# Designing a minibinder for a helix-turn-helix DNA binding domain protein

The target was a helix-turn-helix DNA binding domain protein, possibly represented here by a single domain. The binder was a 69-residue helical hairpin.

Target sequence: MTPTEELFMEALSARARLGEPWWTYEANATNTRVAKSLESQGLITMLSAQVERTFRAALTPRGKAEWLTEGYTPPILNEARALLMVAADSLHDTAEGLGQWDDATEYVEYANDMVRHSLHAVLGRPDLIPGRYRDKAARVLERERMEGRI

Starting binder: SIERLKAAKDYVQESKKSVDKIIKKLKKRGKKPKKIEKLENLKDYLDEFEEIIDEEIEEEEEEEEEEEQ

Predicted complex (target, then binder):
Amino acid sequence: MTPTEELFMEALSARARLGEPWWTYEANATNTRVAKSLESQGLITMLSAQVERTFRAALTPRGKAEWLTEGYTPPILNEARALLMVAADSLHDTAEGLGQWDDATEYVEYANDMVRHSLHAVLGRPDLIPGRYRDKAARVLERERMEGRI
Amino acid sequence: SIERLKAAKDYVQESKKSVDKIIKKLKKRGKKPKKIEKLENLKDYLDEFEEIIDEEIEEEEEEEEEEEQ
Repeated sequence: MTPTEELFMEALSARARLGEPWWTYEANATNTRVAKSLESQGLITMLSAQVERTFRAALTPRGKAEWLTEGYTPPILNEARALLMVAADSLHDTAEGLGQWDDATEYVEYANDMVRHSLHAVLGRPDLIPGRYRDKAARVLERERMEGRI
Repeated sequence: SIERLKAAKDYVQESKKSVDKIIKKLKKRGKKPKKIEKLENLKDYLDEFEEIIDEEIEEEEEEEEEEEQ
């Protein structure tokens, strides 16, 4: 690990200790190169950002285990929430990258919907989970079973 | 409540099943190895979530048992 990668991880780890699910970085050449290297090492996940010329980075569970050792005791449901938020945004990015005509995109969107429903349940907002998603999810799985895909 | 946490876990399990199908489809095509890696890493987030929720459910069950006594 290079000194620049260590500084990147130290900054991200400090934000994670405060309960932040990710940190936003300027998408300059140095940050982008370092983030891609850390992602290839399995220590972070890069996520898209709404602000132009930025990206987000989140520690993976492995990154947390290696960099958030002694003294990291977050409220347990805050940690659960952060994990789901990163998972949902990573799935969203994956669906955007595949495009609407790839037949895998429906499965990515379903996976994302389920993560978001889980997030709403954890946050105590099951009212934000549309009832049709339970029915729709069951129908998608039944169709996949009938078509021999699962 | 415990029921809320169990529902959250069930949703994540459904998500993981779908992610596994995506990974299988992409591997069969022999394309997009970086997306496959990203999906495998995403599963790690969901696995850690389930572990956390299981611990919380167990704690809530113990608290309910103590209150009933």

The site was mostly helical. The binder's first helix lay along target residues D102 to V122, and its second along I76 to L98, also reaching a patch around target T45 and P61.

Nothing was measured in a lab: the structures came from a prediction model, and every effect was judged by computation. Each trial mutated the incumbent, the best design up to that point.

## Trial 1: A to L at position 8, V to F at position 12

With these mutations, predicted affinity fell sharply. Binder A8 had nestled against target S118, with a backbone hydrogen bond, while V12 grazed target L84 and S118. The variant could not be placed reliably. Larger side chains may have crowded this spot, though neither was tested alone.

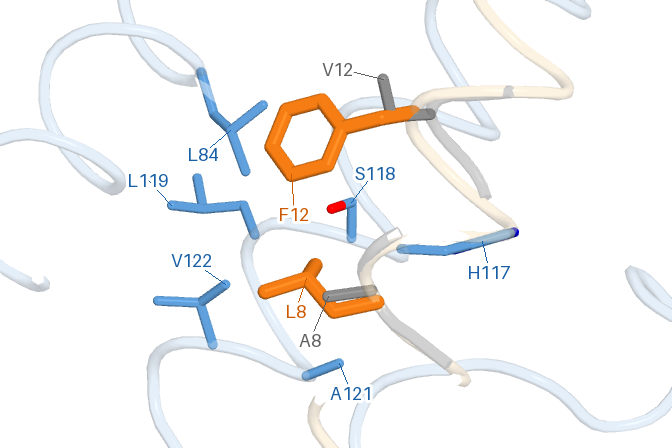
Binder positions 8 (A to L) and 12 (V to F) overlaid near target L84, S118 and V122, with old side chains gray, new ones orange and target residues blue. Only one of the repeated predictions is pictured each time, with dashes for its possible hydrogen bonds; only those that persist from model to model count as bonds in the text.

## Trial 2: L to M at position 42, E to N at position 56

Computed binding went down steeply. Binder M42 kept leucine's contacts with target A87 and L91 but lost S90. Position 56 remained marginal, brushing target I76, and binder E48 came near the like-charged target E79. These modest shifts did not clearly explain so large a drop.

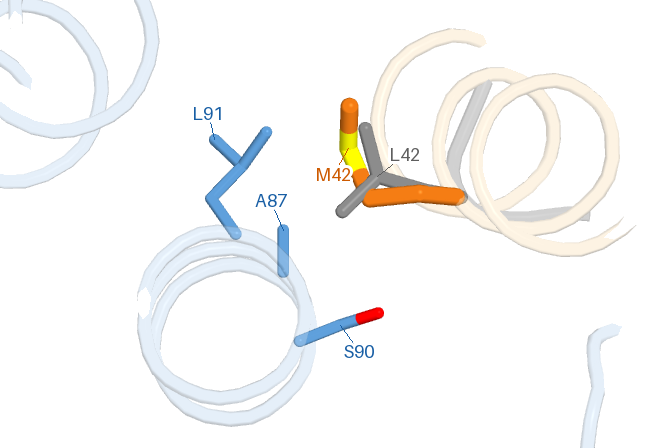
L to M at binder position 42, beside target A87, S90 and L91.

## Trial 3: L to F at position 5, I to M at position 22

Predicted affinity held steady, so the incumbent stayed. Binder F5 settled against target L77 and V122, and M22 added target A104 to isoleucine's contacts with Y107 and V108. Losses elsewhere, including binder R4's hydrogen bond to the target A121 backbone, may have offset the gains.

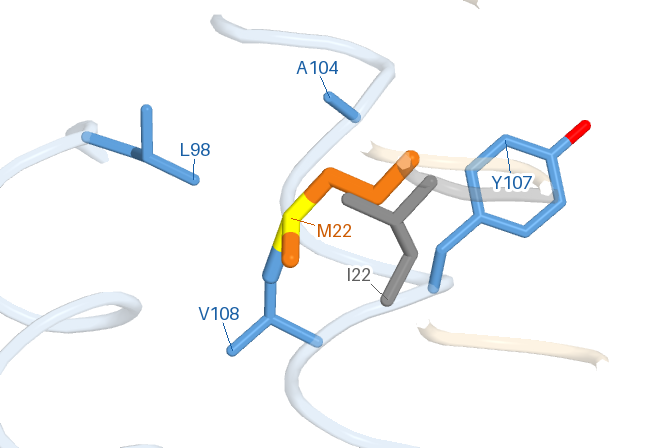
I to M at binder position 22, among target A104, Y107 and V108.

## Trial 4: S to F at position 18, Y to M at position 45

The pair was predicted to diminish binding greatly. Binder F18 touched target Y107 and Y110 but could not supply serine's hydrogen bond to the Y107 backbone. Binder Y45 had spanned target T45, L59, T60, P61, L83 and V86, whereas methionine reached only L83 and V86. Either loss could have mattered.

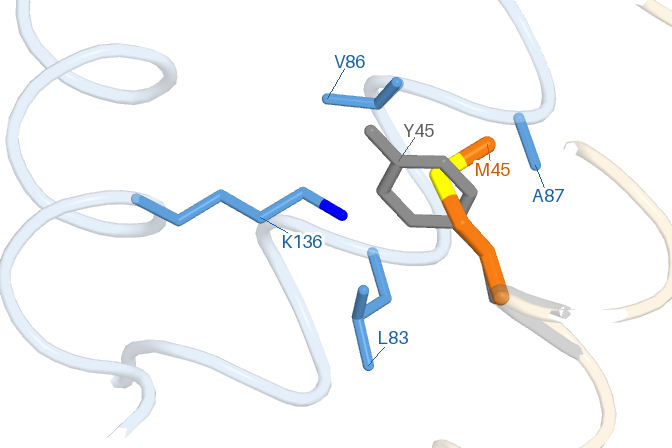
Y to M at binder position 45, overlaid near target L83, V86 and A87.

## Trial 5: E to L at position 48

Predicted affinity decreased markedly. Leucine touched target P61 and L83 just as glutamate had, while binder Y45 lost its hydrogen bond to target T45. The contacts left the size of the drop unexplained, but hydrophobicity alone apparently did not suit this position.

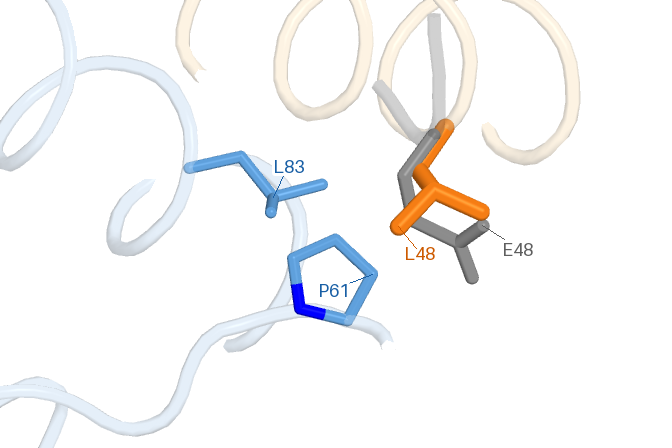
E to L at binder position 48, next to target P61 and L83.

## Trial 6: Y to H at position 11

Computed binding went far down. Binder Y11 had rested on target M114, H117 and S118, and the variant had no dependable binding mode. Histidine's smaller, more polar ring probably covered that surface less well.

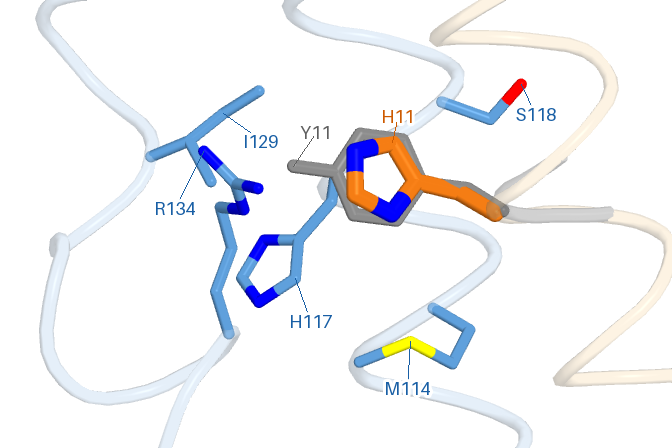
Y to H at binder position 11, overlaid near target M114, H117 and S118.

## Trial 7: R to L at position 4, L to F at position 39

Predicted affinity fell a long way. Binder R4 had hydrogen-bonded to the backbone of target A121 and V122, which a leucine side chain cannot do. Binder L39 had only skimmed target L91 and T94. The variant's placement was uncertain, leaving lost bonds and added bulk both possible causes.

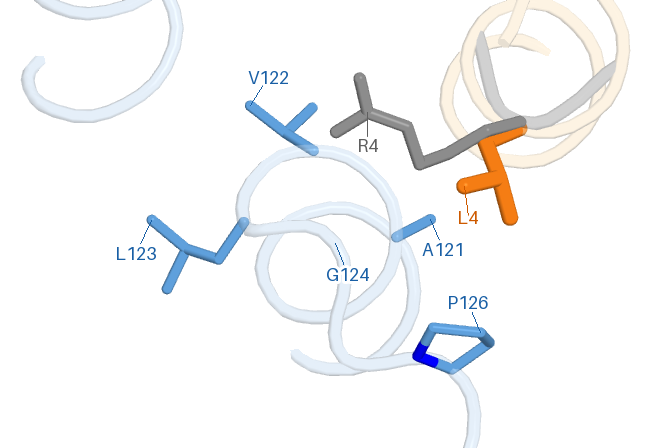
R to L at binder position 4, overlaid near target A121, V122 and G124.

## Trial 8: Y to E at position 45

This mutation was predicted to diminish binding severely, and no trustworthy complex emerged. Glutamate removed the ring and would have put a charge against the nonpolar target P61, L83 and V86, probably a costly place to shed water.

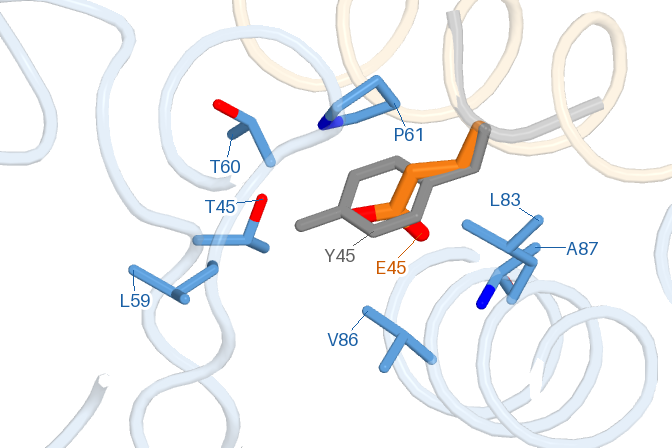
Y to E at binder position 45, overlaid near target P61, L83 and V86.

## Trial 9: Y to W at position 45

Predicted affinity decreased sharply. Tryptophan retained contact with target T45, T60, P61 and V86, but lost L59, L83 and tyrosine's hydrogen bonds. Being aromatic was not enough, and the larger ring may have fitted the pocket poorly.

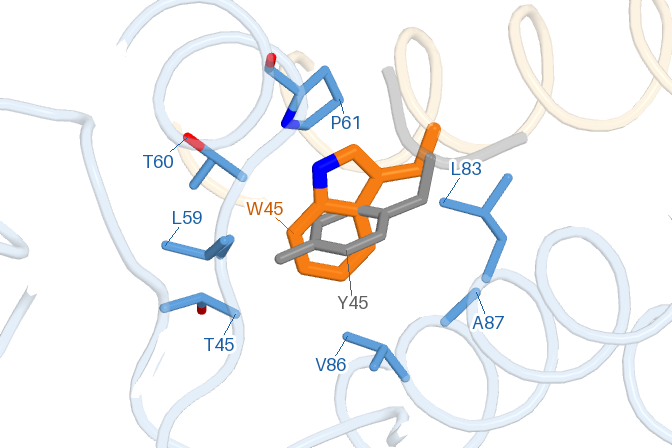
Y to W at binder position 45, among target T45, P61, L83 and V86.

## Trial 10: Y to F at position 45

Predicted affinity rose, and this variant became the incumbent. Phenylalanine gave up the hydrogen bonds to target T45, L59 and T60 but kept its ring against T45, T60, P61, L83 and V86. Binder Y11 also gained a hydrogen bond to the target Y133 backbone. The pocket seemed to value ring shape over polar bonds, which may not have repaid the cost of burying a hydroxyl.

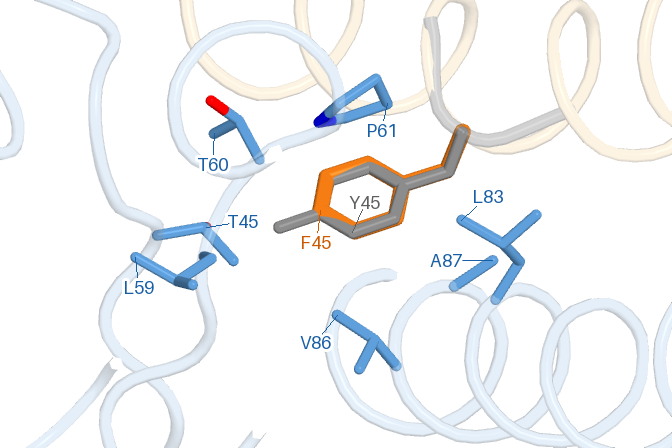
Y to F at binder position 45, among target T45, P61, L83 and V86.

## Trial 11: R to K at position 29, F to M at position 45

Computed binding went down heavily. Binder R29 had formed salt bridges with target D102 and D103, and F45 had occupied the pocket by target L83. The variant could not be positioned with confidence. Lysine preserved the charge, so the missing ring was a plausible but unproven cause.

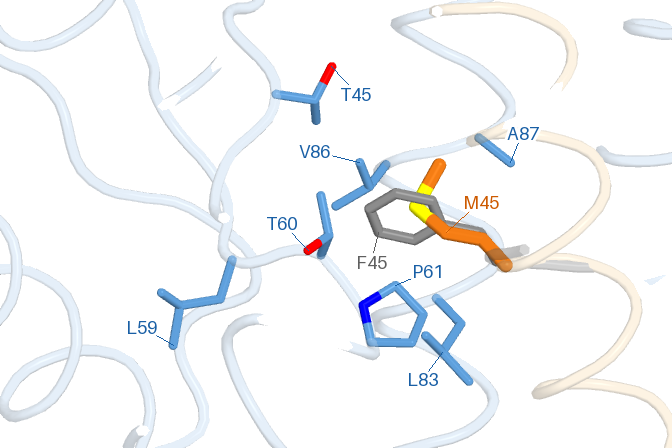
F to M at binder position 45, overlaid near target P61, L83 and V86.

## Trial 12: F to T at position 45, F to V at position 49

Predicted affinity decreased. The binder's new threonine reached only target L83. Binder F49 had lain against target A80, L84 and V122, whereas valine touched L83 and L84. The short side chains probably left this hydrophobic surface underfilled.

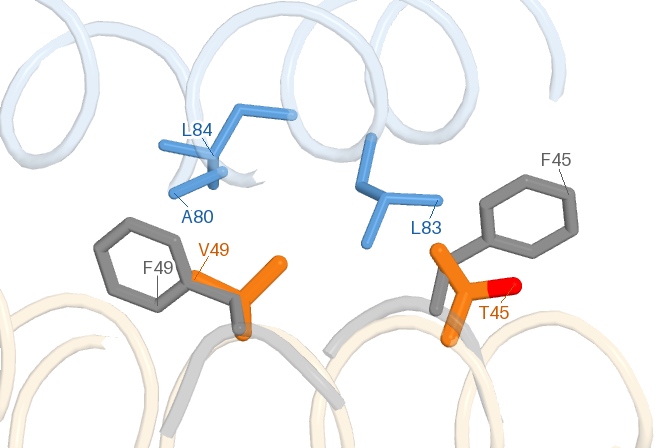
F to T at binder position 45 and F to V at position 49, overlaid near target A80, L83 and L84.

## Trial 13: E to R at position 48, E to Q at position 56

Together these were predicted to boost binding, and both joined F45 in the incumbent. Binder R48 kept the contacts with target P61 and L83, Q56 still only brushed target I76 and L77, and binder Y11 gained contact with target Y133. Reduced negative charge near target E79 may have helped, but no new salt bridge appeared at either position, and neither mutation was isolated.

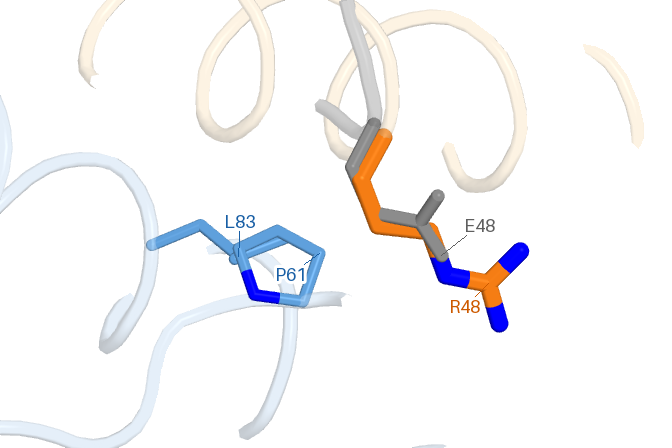
E to R at binder position 48, next to target P61 and L83.

## Trial 14: A to G at position 8, F to W at position 45

Predicted affinity fell steeply. Binder G8 kept the backbone hydrogen bond to target S118 but lost alanine's packing. Binder W45 hydrogen-bonded to target T45 and reached further, to A58, L59 and A82. However, the binder shifted, and its Y11 lost contact with target I129 and its hydrogen bond to Y133. A richer local fit may have come at the other helix's expense.

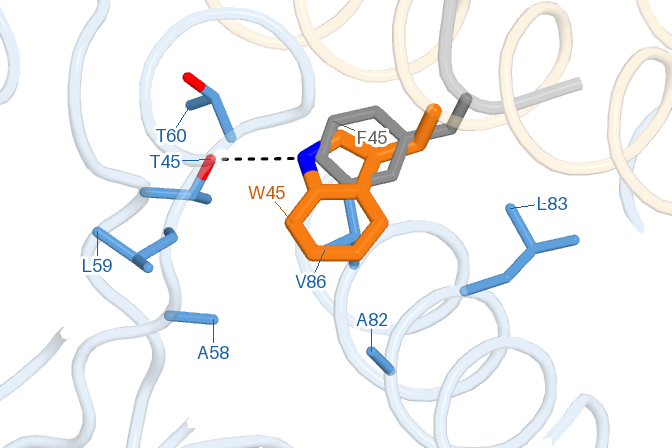
F to W at binder position 45, among target T45, A58, L59 and A82.

## Trial 15: I to L at position 22, F to H at position 49

Computed binding went down drastically, and the modelled arrangement was unreliable. Binder I22 had touched target Y107 and V108, and leucine was a conservative replacement. Polar histidine facing target A80, L84 and V122 seemed the likelier problem, though it was not tested separately.

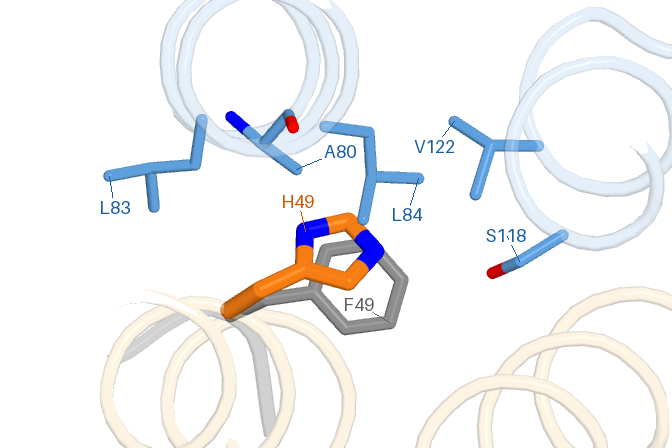
F to H at binder position 49, overlaid near target A80, L84 and V122.

## Trial 16: K to H at position 32, E to K at position 61

Predicted affinity was essentially unchanged, and neither mutation was kept. In the binder's loop, H32 only grazed target L98, where lysine had made firmer contact. Binder position 61 had no lasting target contact with either charge. Both positions appeared peripheral.

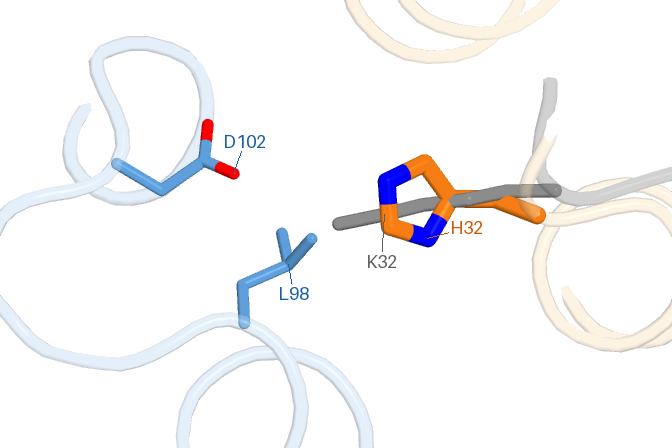
K to H at binder position 32, near target L98 and D102.

## Trial 17: I to A at position 22, K to M at position 38

Computed binding stayed level, and the incumbent remained. Binder A22 made only slight contact with target Y107 and V108. Binder M38 lost lysine's salt bridge to target E39 and hydrogen bond to the M46 backbone. Binder L26 gained contact with target L98 and A104, perhaps compensating.

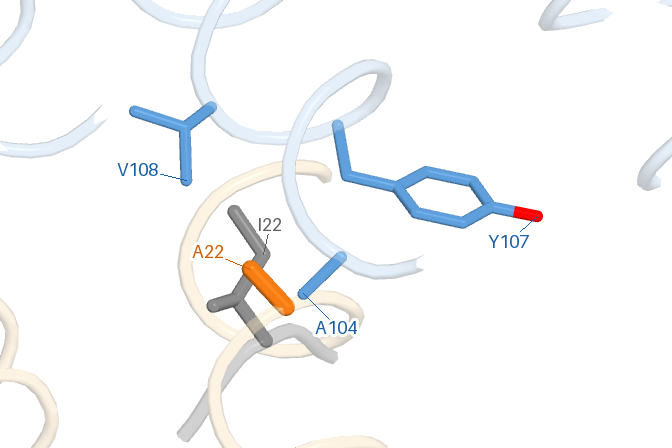
I to A at binder position 22, near target A104, Y107 and V108.

## The resulting design

The best design came from trial 13 and carried Y to F at position 45, E to R at position 48 and E to Q at position 56. Its predicted affinity exceeded that of the start, and its interface was modelled with confidence.

Final binder: SIERLKAAKDYVQESKKSVDKIIKKLKKRGKKPKKIEKLENLKDFLDRFEEIIDEQIEEEEEEEEEEEQ

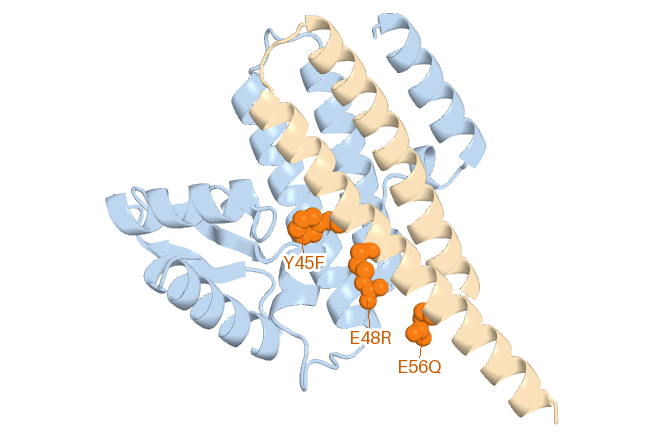
The final complex, with the target pale blue, the binder pale orange and side chains that differ from the start as orange spheres.

## What this target wants from a binder

The predictions favored an aromatic anchor on each binder helix: tyrosine at position 11 against target M114, H117 and S118, and phenylalanine at position 45 against target P61, L83 and V86. Histidine at 11 and glutamate or tryptophan at 45 were each unfavorable alone, as was leucine at 48.

Evidence from paired mutations was less direct. On the binder, it favored a large hydrophobic ring at 49, alanine at 8, leucine at 42, and arginine at 48 together with glutamine at 56. It argued against methionine or threonine at 45, added bulk at 8 and 12, and removing the hydrogen-bonding side chains at 4 and 18.

The final model also paired binder K25 and R29 with the target's acidic D102–D103 patch, and binder D10 and E14 with target R139 and R143. Binder positions 5, 22, 32, 38 and 61 tolerated some substitutions. Overall, the predictions favored well-fitted rings that left both helices seated, rather than simply more contacts.